The target was a bacterial VanZ-like domain-containing protein: MGKIKAVISSWVFWFVTIAYMRAVFYLSSRPATEMFVLPGNFDKALHFGVYAGLAFLIHISMKKSSIKKNVFFISVSLAVIYGVANELYQMRVPGRDASVADVLANCLGAFLGGYSAGFIHTKKSV

The starting design was an 85-residue minibinder: SKKRRRFFLKLFKFFFTGFFKIVMKVIATAEKKAKKKLKKLKKNGKNNPKGVKKVKKVLKNAKPIQKVLKILGFLFLIAFFLLQQ

A model of the two together, with the target as the first chain:
């Protein structure tokens, strides 16, 4: 009974993480003609906050899956890789372009999110 | 410890909730500005059809974008709820 509950909890966290990633892709793949004009640095704050959330979710999902080795490194790396992939994809989107500043904001966010998740102890009931 | 874990959960939930509220407020303000711009463009006559079309396209996509942003925030709140259990 404990193993089944732990597996379901792990799947729920990974489902949440994947759905989060899909939503991020939707927003990053909108043509410039479909997007609001946002205040100056707010775009960078979005990148920072969103990728902090992503790395946090990956970290927790790994812990719930009983992955205990290199969790910080892997969670941050996966979030950063996903961010780079999205920025490269944006080169194909009308009116959008890849931005080094966006990649840097994603990286800094991922680092904070991955690190912050380290303070959250998760219990495995197996 | 349990007290430390609870403190950090509260802290991260507070910052994420605040961040999400700011995001939704900024988007709502941008939508309001786009509606005003459309009204102004239509009032100034028949001769900026490109401008009207552009703003209409942004407004057409306003609700789907806001919905996806709400889904992002809700997914993270679900994660916090599960962690508090």
């Amino acid at each position: 009974m404990g193993k089944i509950k732990a597996v379901i909890s792990s799947w729920v966290f990974w489902f949440v993480t994947i759905a989060y990633m899909r939503a991020v892709f939707y927003l990053s793949s909108r043509p410039a003609t479909e997007m609001f004009v946002l205040p100056g640095n707010f775009d960078k704050a979005l990148h920072f906050g969103v990728y902090a959330g992503l790395a946090f979710l990956i970290h927790i999902s790994m812990k719930k899956s009983s992955i205990k080795k290199n969790v910080f490194f892997i969670s941050v790396s996966l979030a950063v890789i996903y961010g780079v992939a999205n920025e490269l994809y944006q080169m194909r989107v009308p009116g959008r372009d890849a931005s080094v500043a966006d990649v840097l904001a994603n990286c800094l966010g991922a680092f904070l999110g991955g690190y912050s998740a380290g303070f959250i102890h998760t219990k495995k009931s197996v | 410890s349990k007290k430390r874990r609870r403190f950090f959960l509260k802290l991260f939930k507070f910052f994420f909730t605040g961040f999400f509220k700011i995001v939704m407020k900024v988007i709502a303000t941008a939508e309001k500005k786009a509606k005003k711009k459309l009204k102004k463009l239509k009032k100034n006559g028949k001769n900026n059809p490109k401008g009207v079309k552009k703003v209409k396209k942004v407004l057409k996509n306003a609700k789907p974008i806001q919905k996806v942003l709400k889904i992002l925030g809700f997914l993270f709140l679900i994660a916090f709820f599960l962690l508090q259990q």

The binder laid two helices against a mostly hydrophobic, helical surface, which included target Phe13, Tyr20, Leu46 and Phe56 and was flanked by loops carrying Phe36 and Ile120. All structures and outcomes here were computed, and no binding was measured. Each candidate was built on the best design so far, called the working design, and compared with it.

## Candidate 1: Lys57Glu and Leu75Lys

In the binder's second helix, Lys57 rested against target Glu34, and Leu75 against target Val16, Ala19 and Tyr20. The prediction for this pair was a large loss in affinity. No reliable binding arrangement emerged. Like-charge repulsion and a lysine in a nonpolar patch were both plausible causes.

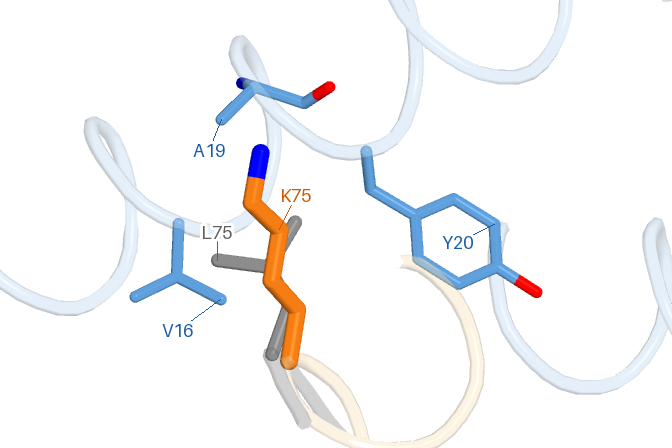
Binder Leu75Lys is shown beside target Val16, Ala19 and Tyr20, with the old side chain gray, the new one orange and target residues blue. In every panel, a dashed line is a polar contact in that particular model; some don't hold up in repeat predictions, and the text doesn't count them.

## Candidate 2: Phe8Val and Leu83Arg

Binder Phe8, in the first helix, touched target Phe119, while Leu83, in the second, met target Phe13, Ile60 and Ile120. Predicted affinity fell far below that of the working design. The binder could not be placed with confidence, perhaps because a ring was lost, a charge entered a hydrophobic cluster, or both.

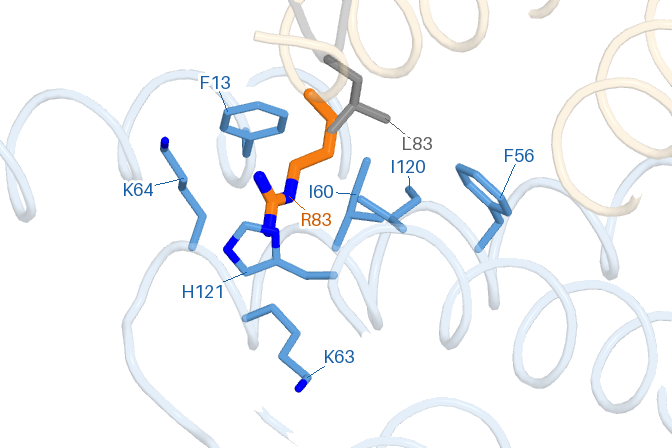
Binder Leu83Arg is shown with target residues including Phe13, Ile60 and Ile120.

## Candidate 3: Ala62Phe

Ala62, in the binder's second helix, sat against target Phe36. In the model, phenylalanine here seemed strongly unfavorable to binding. It still touched target Phe36, as binder Ile65 now did, but binder Ala30 and Glu31 lost that contact. The larger side chain may have crowded the first helix off the loop.

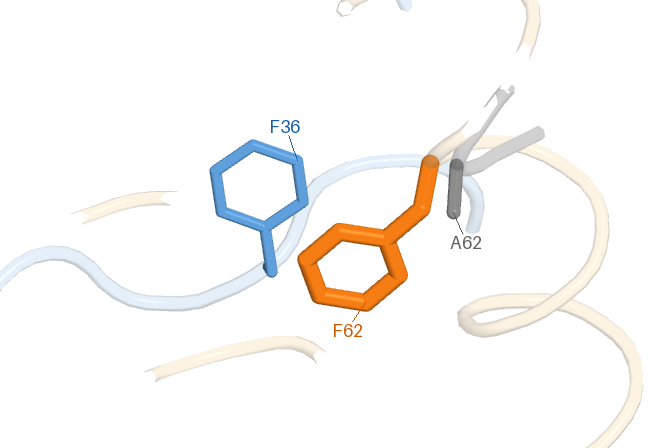
Binder Ala62Phe is shown beside target Phe36.

## Candidate 4: Phe80Thr

Phe80, late in the binder's second helix, lay against target Phe56. For predicted binding, the mutation was harmful. Threonine only grazed that ring, and binder Phe12 lost target Ile120, although binder Ala79 gained target Phe13. A short polar side chain probably could not replace the aromatic packing.

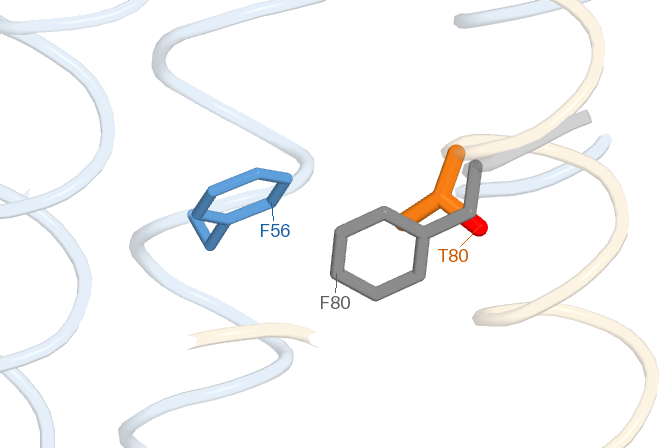
Binder Phe80Thr is shown beside target Phe56.

## Candidate 5: Ile65Glu

Ile65, in the binder's second helix, only brushed target Leu27, Glu34 and Met35. The computed result pointed to a large loss in affinity. Glutamate formed a salt bridge with target Arg30 and touched Phe36, but binder Val23, Glu31 and Leu69 lost contacts. The ion pair probably did not repay the cost of stripping water from a charge among nonpolar neighbors.

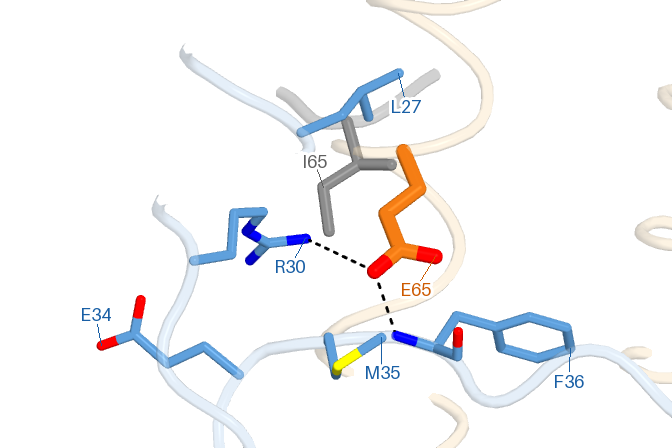
Binder Ile65Glu is shown with target Leu27, Arg30, Glu34, Met35 and Phe36.

## Candidate 6: Arg4Ala and Val23Leu

In the binder's first helix, Arg4 had no lasting partner, while Val23 met target Phe42 and Leu46. Modelled affinity dropped sharply relative to the working design. No dependable complex was predicted. Leucine may have been too bulky, though an effect of losing arginine could not be excluded.

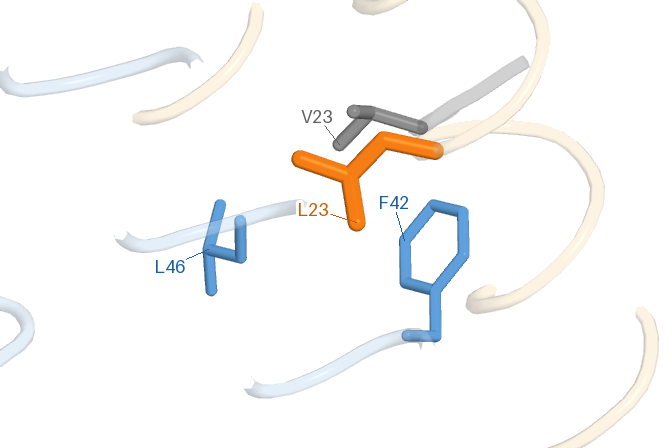
Binder Val23Leu is shown with target Phe42 and Leu46.

## Candidate 7: Glu31Asp

Glu31, in the binder's first helix, leaned on target Phe36. Shortening it appeared highly unfavorable to predicted binding. The binder's placement became uncertain. Aspartate keeps the charge but has less reach and suits helices less well, and either difference could have mattered.

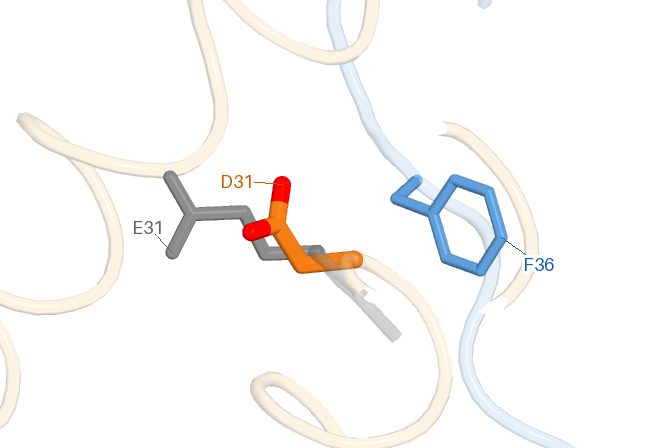
Binder Glu31Asp is shown beside target Phe36.

## Candidate 8: Ala30Arg and Val58Ile

From separate helices, binder Ala30 touched target Phe36, and binder Val58 touched target Met35 and Phe36. For modelled binding, the pair was very harmful. Arginine hydrogen-bonded to the backbone of target Phe36 and reached Val37 and Pro39, while isoleucine merely skimmed Val37. Distant contacts changed too, suggesting that added bulk at the loop had shifted the binder.

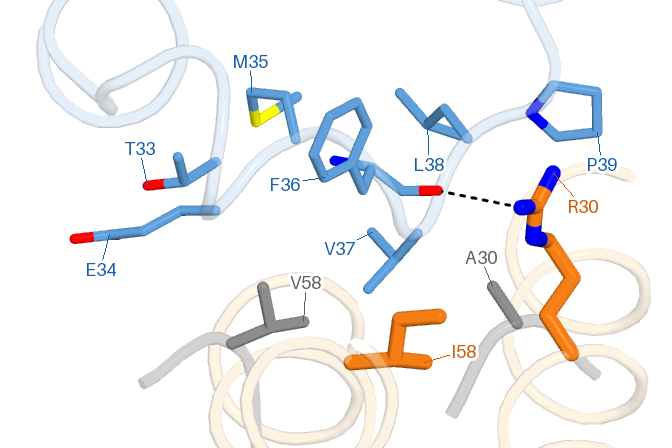
Binder Ala30Arg and Val58Ile are shown with target Thr33 through Pro39.

## Candidate 9: Ile71Phe

Ile71, in the binder's second helix, made no consistent contact with the target. The prediction was a gain in affinity. Phenylalanine reached target Ala19, binder Phe16 gained target Ala52 and Phe56, and binder Phe76 traded target Phe56 for Tyr20. The ring probably covered nonpolar surface beyond isoleucine's reach. This candidate became the working design.

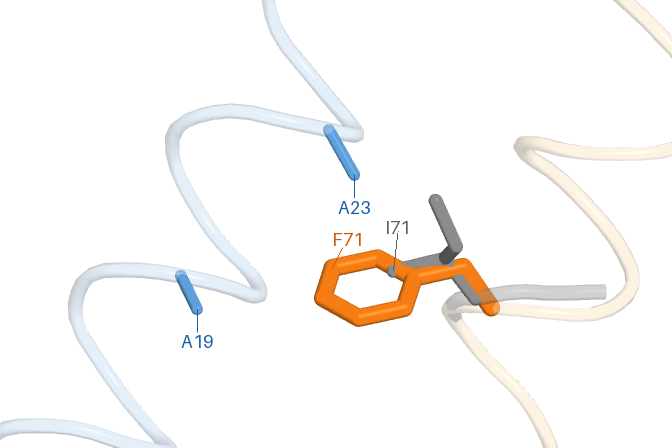
Binder Ile71Phe is shown with target Ala19 and Ala23.

## Candidate 10: Phe19Met and Phe20Ser

In the binder's first helix, Phe19 covered target Leu46 and Gly49, and Phe20 lightly touched target Tyr20. Computed affinity decreased greatly relative to the working design. Methionine met target Ala45 and Phe48 instead, and serine found no stable partner. Glycine leaves room on a helix for a broad ring, so lost aromatic coverage was a plausible cause, though neither mutation was tested alone.

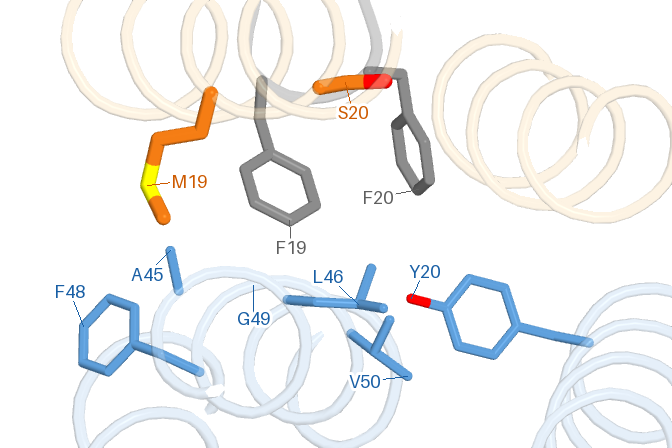
Binder Phe19Met and Phe20Ser are shown with target residues including Tyr20, Ala45, Leu46, Phe48 and Gly49.

## Candidate 11: Leu9Met and Glu31Lys

Along the binder's first helix, Leu9 contacted target Ile120, and Glu31 contacted target Phe36. Together the mutations seemed strongly unfavorable in the model. Both new residues kept those partners, so the local contacts did not explain the result. Elsewhere, the losses included the hydrogen bond from binder Arg5 to the backbone of target His121.

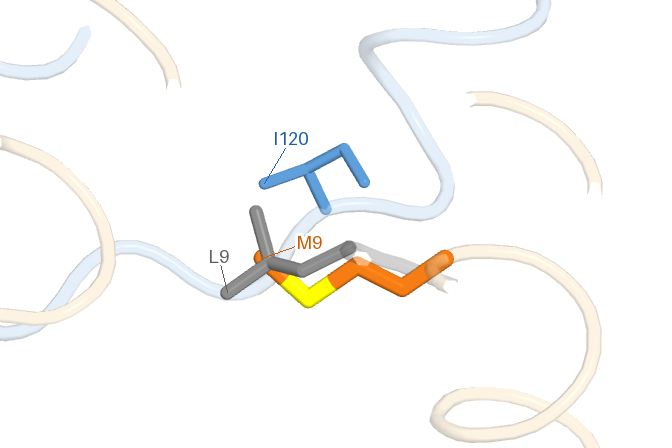
Binder Leu9Met is shown beside target Ile120.

## Candidate 12: Ile27Phe and Pro64Trp

Binder Ile27, in the first helix, rested on target Phe36, while Pro64, in the second, grazed target Tyr26. The pair was predicted to harm binding severely. Phenylalanine added target Leu46 and tryptophan settled against Tyr26, but binder Phe16 lost target Ala52, Gly53 and Phe56. Extra bulk in one region may have loosened the fit in another.

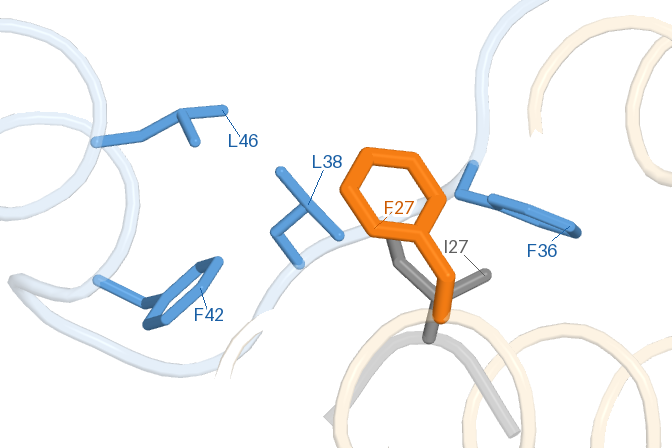
Binder Ile27Phe is shown with target Phe36, Leu38, Phe42 and Leu46.

## Candidate 13: Ile65Phe

In the working design, binder Ile65 touched target Met35. The prediction suggested no real difference in affinity. The ring reached target Leu27, Phe36, Leu38 and Leu46, while binder Val23, Glu31 and Val58 lost contacts. Gains and losses probably cancelled, and the mutation was not kept.

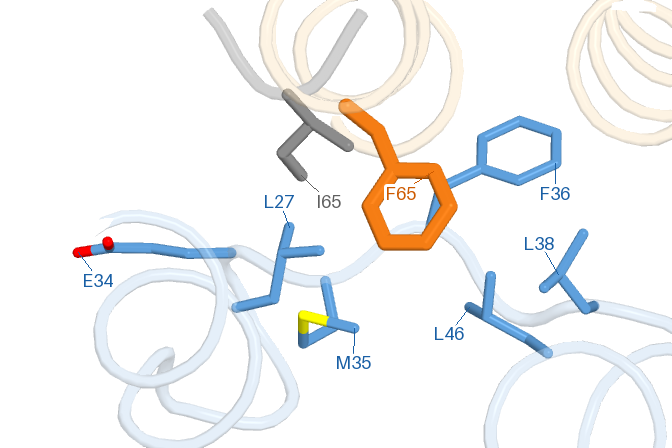
Binder Ile65Phe is shown with target residues including Leu27, Phe36, Leu38 and Leu46.

## Candidate 14: Asn61Arg

Asn61, in the binder's second helix, lay against target Glu34. Expected affinity was far lower than for the working design. Arginine formed a salt bridge with that glutamate but also approached target Arg30, whose repulsion may have outweighed the attraction.

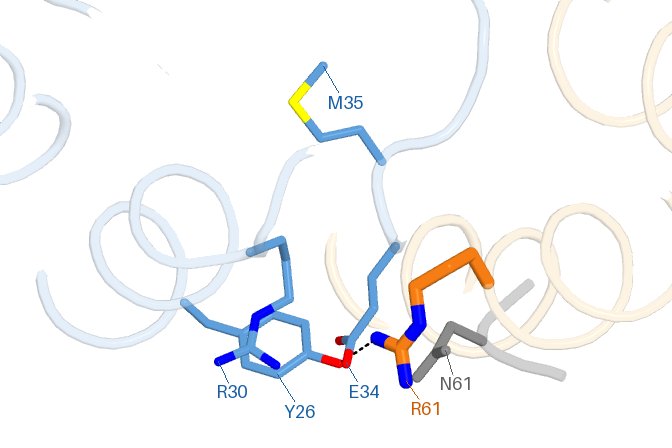
Binder Asn61Arg is shown with target Tyr26, Arg30, Glu34 and Met35.

## Candidate 15: Val23Ser and Leu72Met

Binder Val23 touched target Phe42 and Leu46, while Leu72, in the binder's second helix, touched target Tyr20 and Ala23. The pair appeared favorable to predicted binding. Serine kept only target Phe42, while methionine retained leucine's partners and added target Leu27 and Val50. Binder Phe20 also settled on target Tyr20, and binder Asn61 hydrogen-bonded to target Glu34. Methionine's flexible reach may have helped, as may a smaller residue at binder position 23, but their effects were not separated. Both mutations entered the working design.

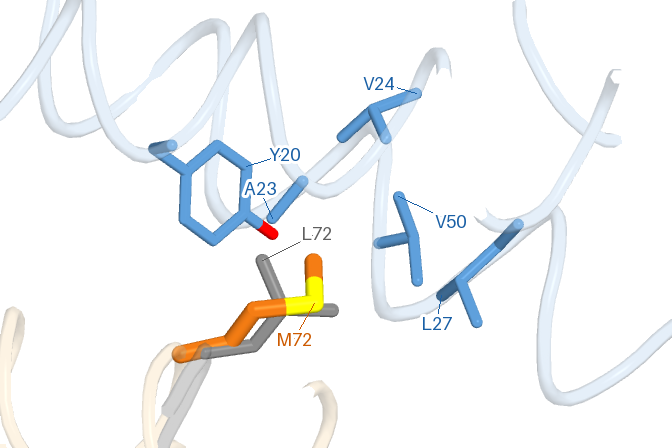
Binder Leu72Met is shown with target Tyr20, Ala23, Val24, Leu27 and Val50.

## Candidate 16: Ile65Phe and Leu69Phe

In the binder's second helix, Ile65 now only skimmed target Leu27, Glu34 and Met35, as Leu69 did target Leu27 and Leu46. For modelled binding, the pair was inconsequential. The ring at binder position 65 met target Tyr26, Leu27, Arg30 and Phe36, and the other pressed on target Leu27 and Leu46. The fuller packing did not explain the unchanged outcome, and neither mutation was kept.

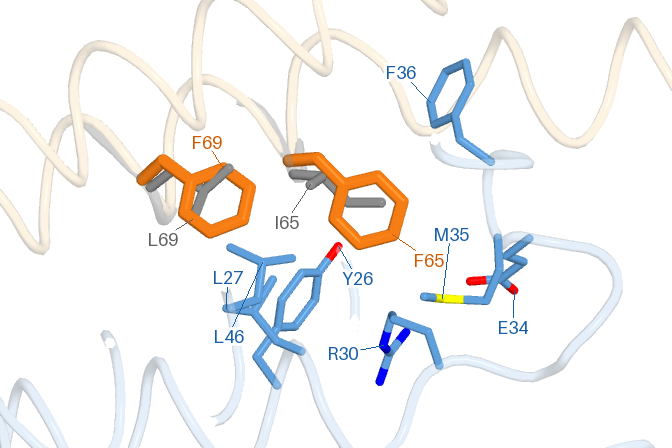
Binder Ile65Phe and Leu69Phe are shown with target residues including Tyr26, Leu27, Arg30, Phe36 and Leu46.

## Candidate 17: Lys57Thr and Val58Gln

Binder Lys57 brushed target Thr33 and Glu34, and binder Val58 sat on target Met35 and Phe36. The predicted affinity was essentially unchanged. Threonine met target Glu34, and glutamine kept valine's partners while hydrogen-bonding to the backbone of target Met35. Binder Asn61 lost its hydrogen bond to target Glu34, possibly offsetting the new one. The working design stayed as it was.

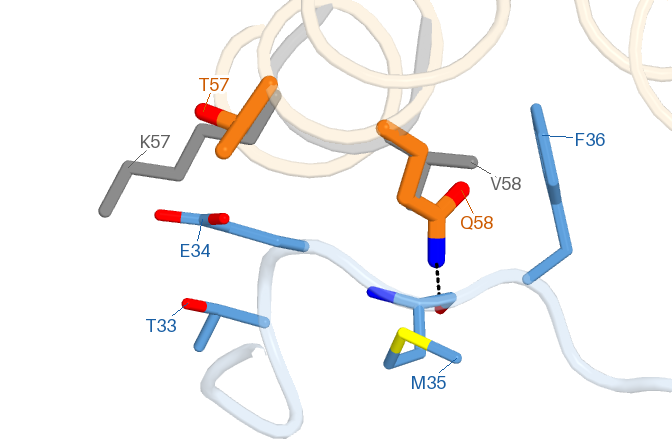
Binder Lys57Thr and Val58Gln are shown with target Thr33 through Phe36.

## The resulting design

The best design carried Val23Ser, Ile71Phe and Leu72Met. It had a confidently modelled interface and was predicted to bind better than the start.

Its sequence was: SKKRRRFFLKLFKFFFTGFFKISMKVIATAEKKAKKKLKKLKKNGKNNPKGVKKVKKVLKNAKPIQKVLKFMGFLFLIAFFLLQQ

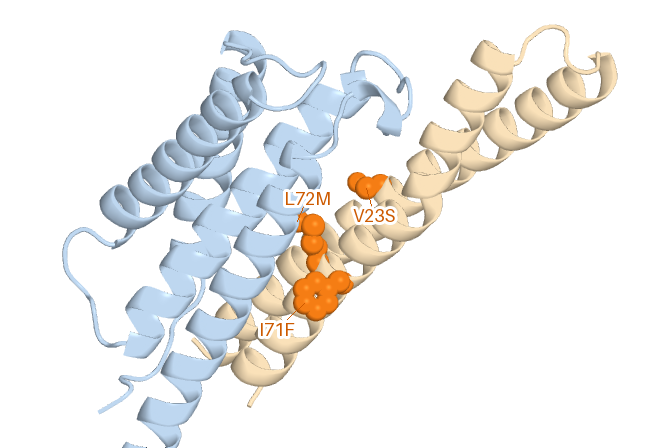
The whole complex is shown with the target pale blue, the binder pale orange and the side chains of Val23Ser, Ile71Phe and Leu72Met as orange spheres.

## What the predictions favored

The predictions favored broad hydrophobic coverage of the target's helices. Binder Phe12, Phe16, Phe76 and Phe80 surrounded target Phe56, binder Phe19 covered target Gly49, and binder Leu75 and Leu83 occupied nonpolar patches. Predicted gains came from an aromatic ring at binder position 71 and from methionine at 72 paired with serine at 23.

Around target Phe36, the predictions favored keeping binder Ile27, Ala30, Glu31 and Ala62, with neutral, polar Asn61 facing target Glu34. Binder positions 65 and 69 tolerated phenylalanine, and 57 and 58 a neutral polar pair, without benefit.

The predictions argued against enlarging the binder's alanines beside target Phe36, shrinking its interface rings, or putting charges into nonpolar patches, although much of that evidence came from paired mutations. New salt bridges to target Arg30 or Glu34 accompanied much weaker predicted binding, so an added contact had to be weighed against the fit around it.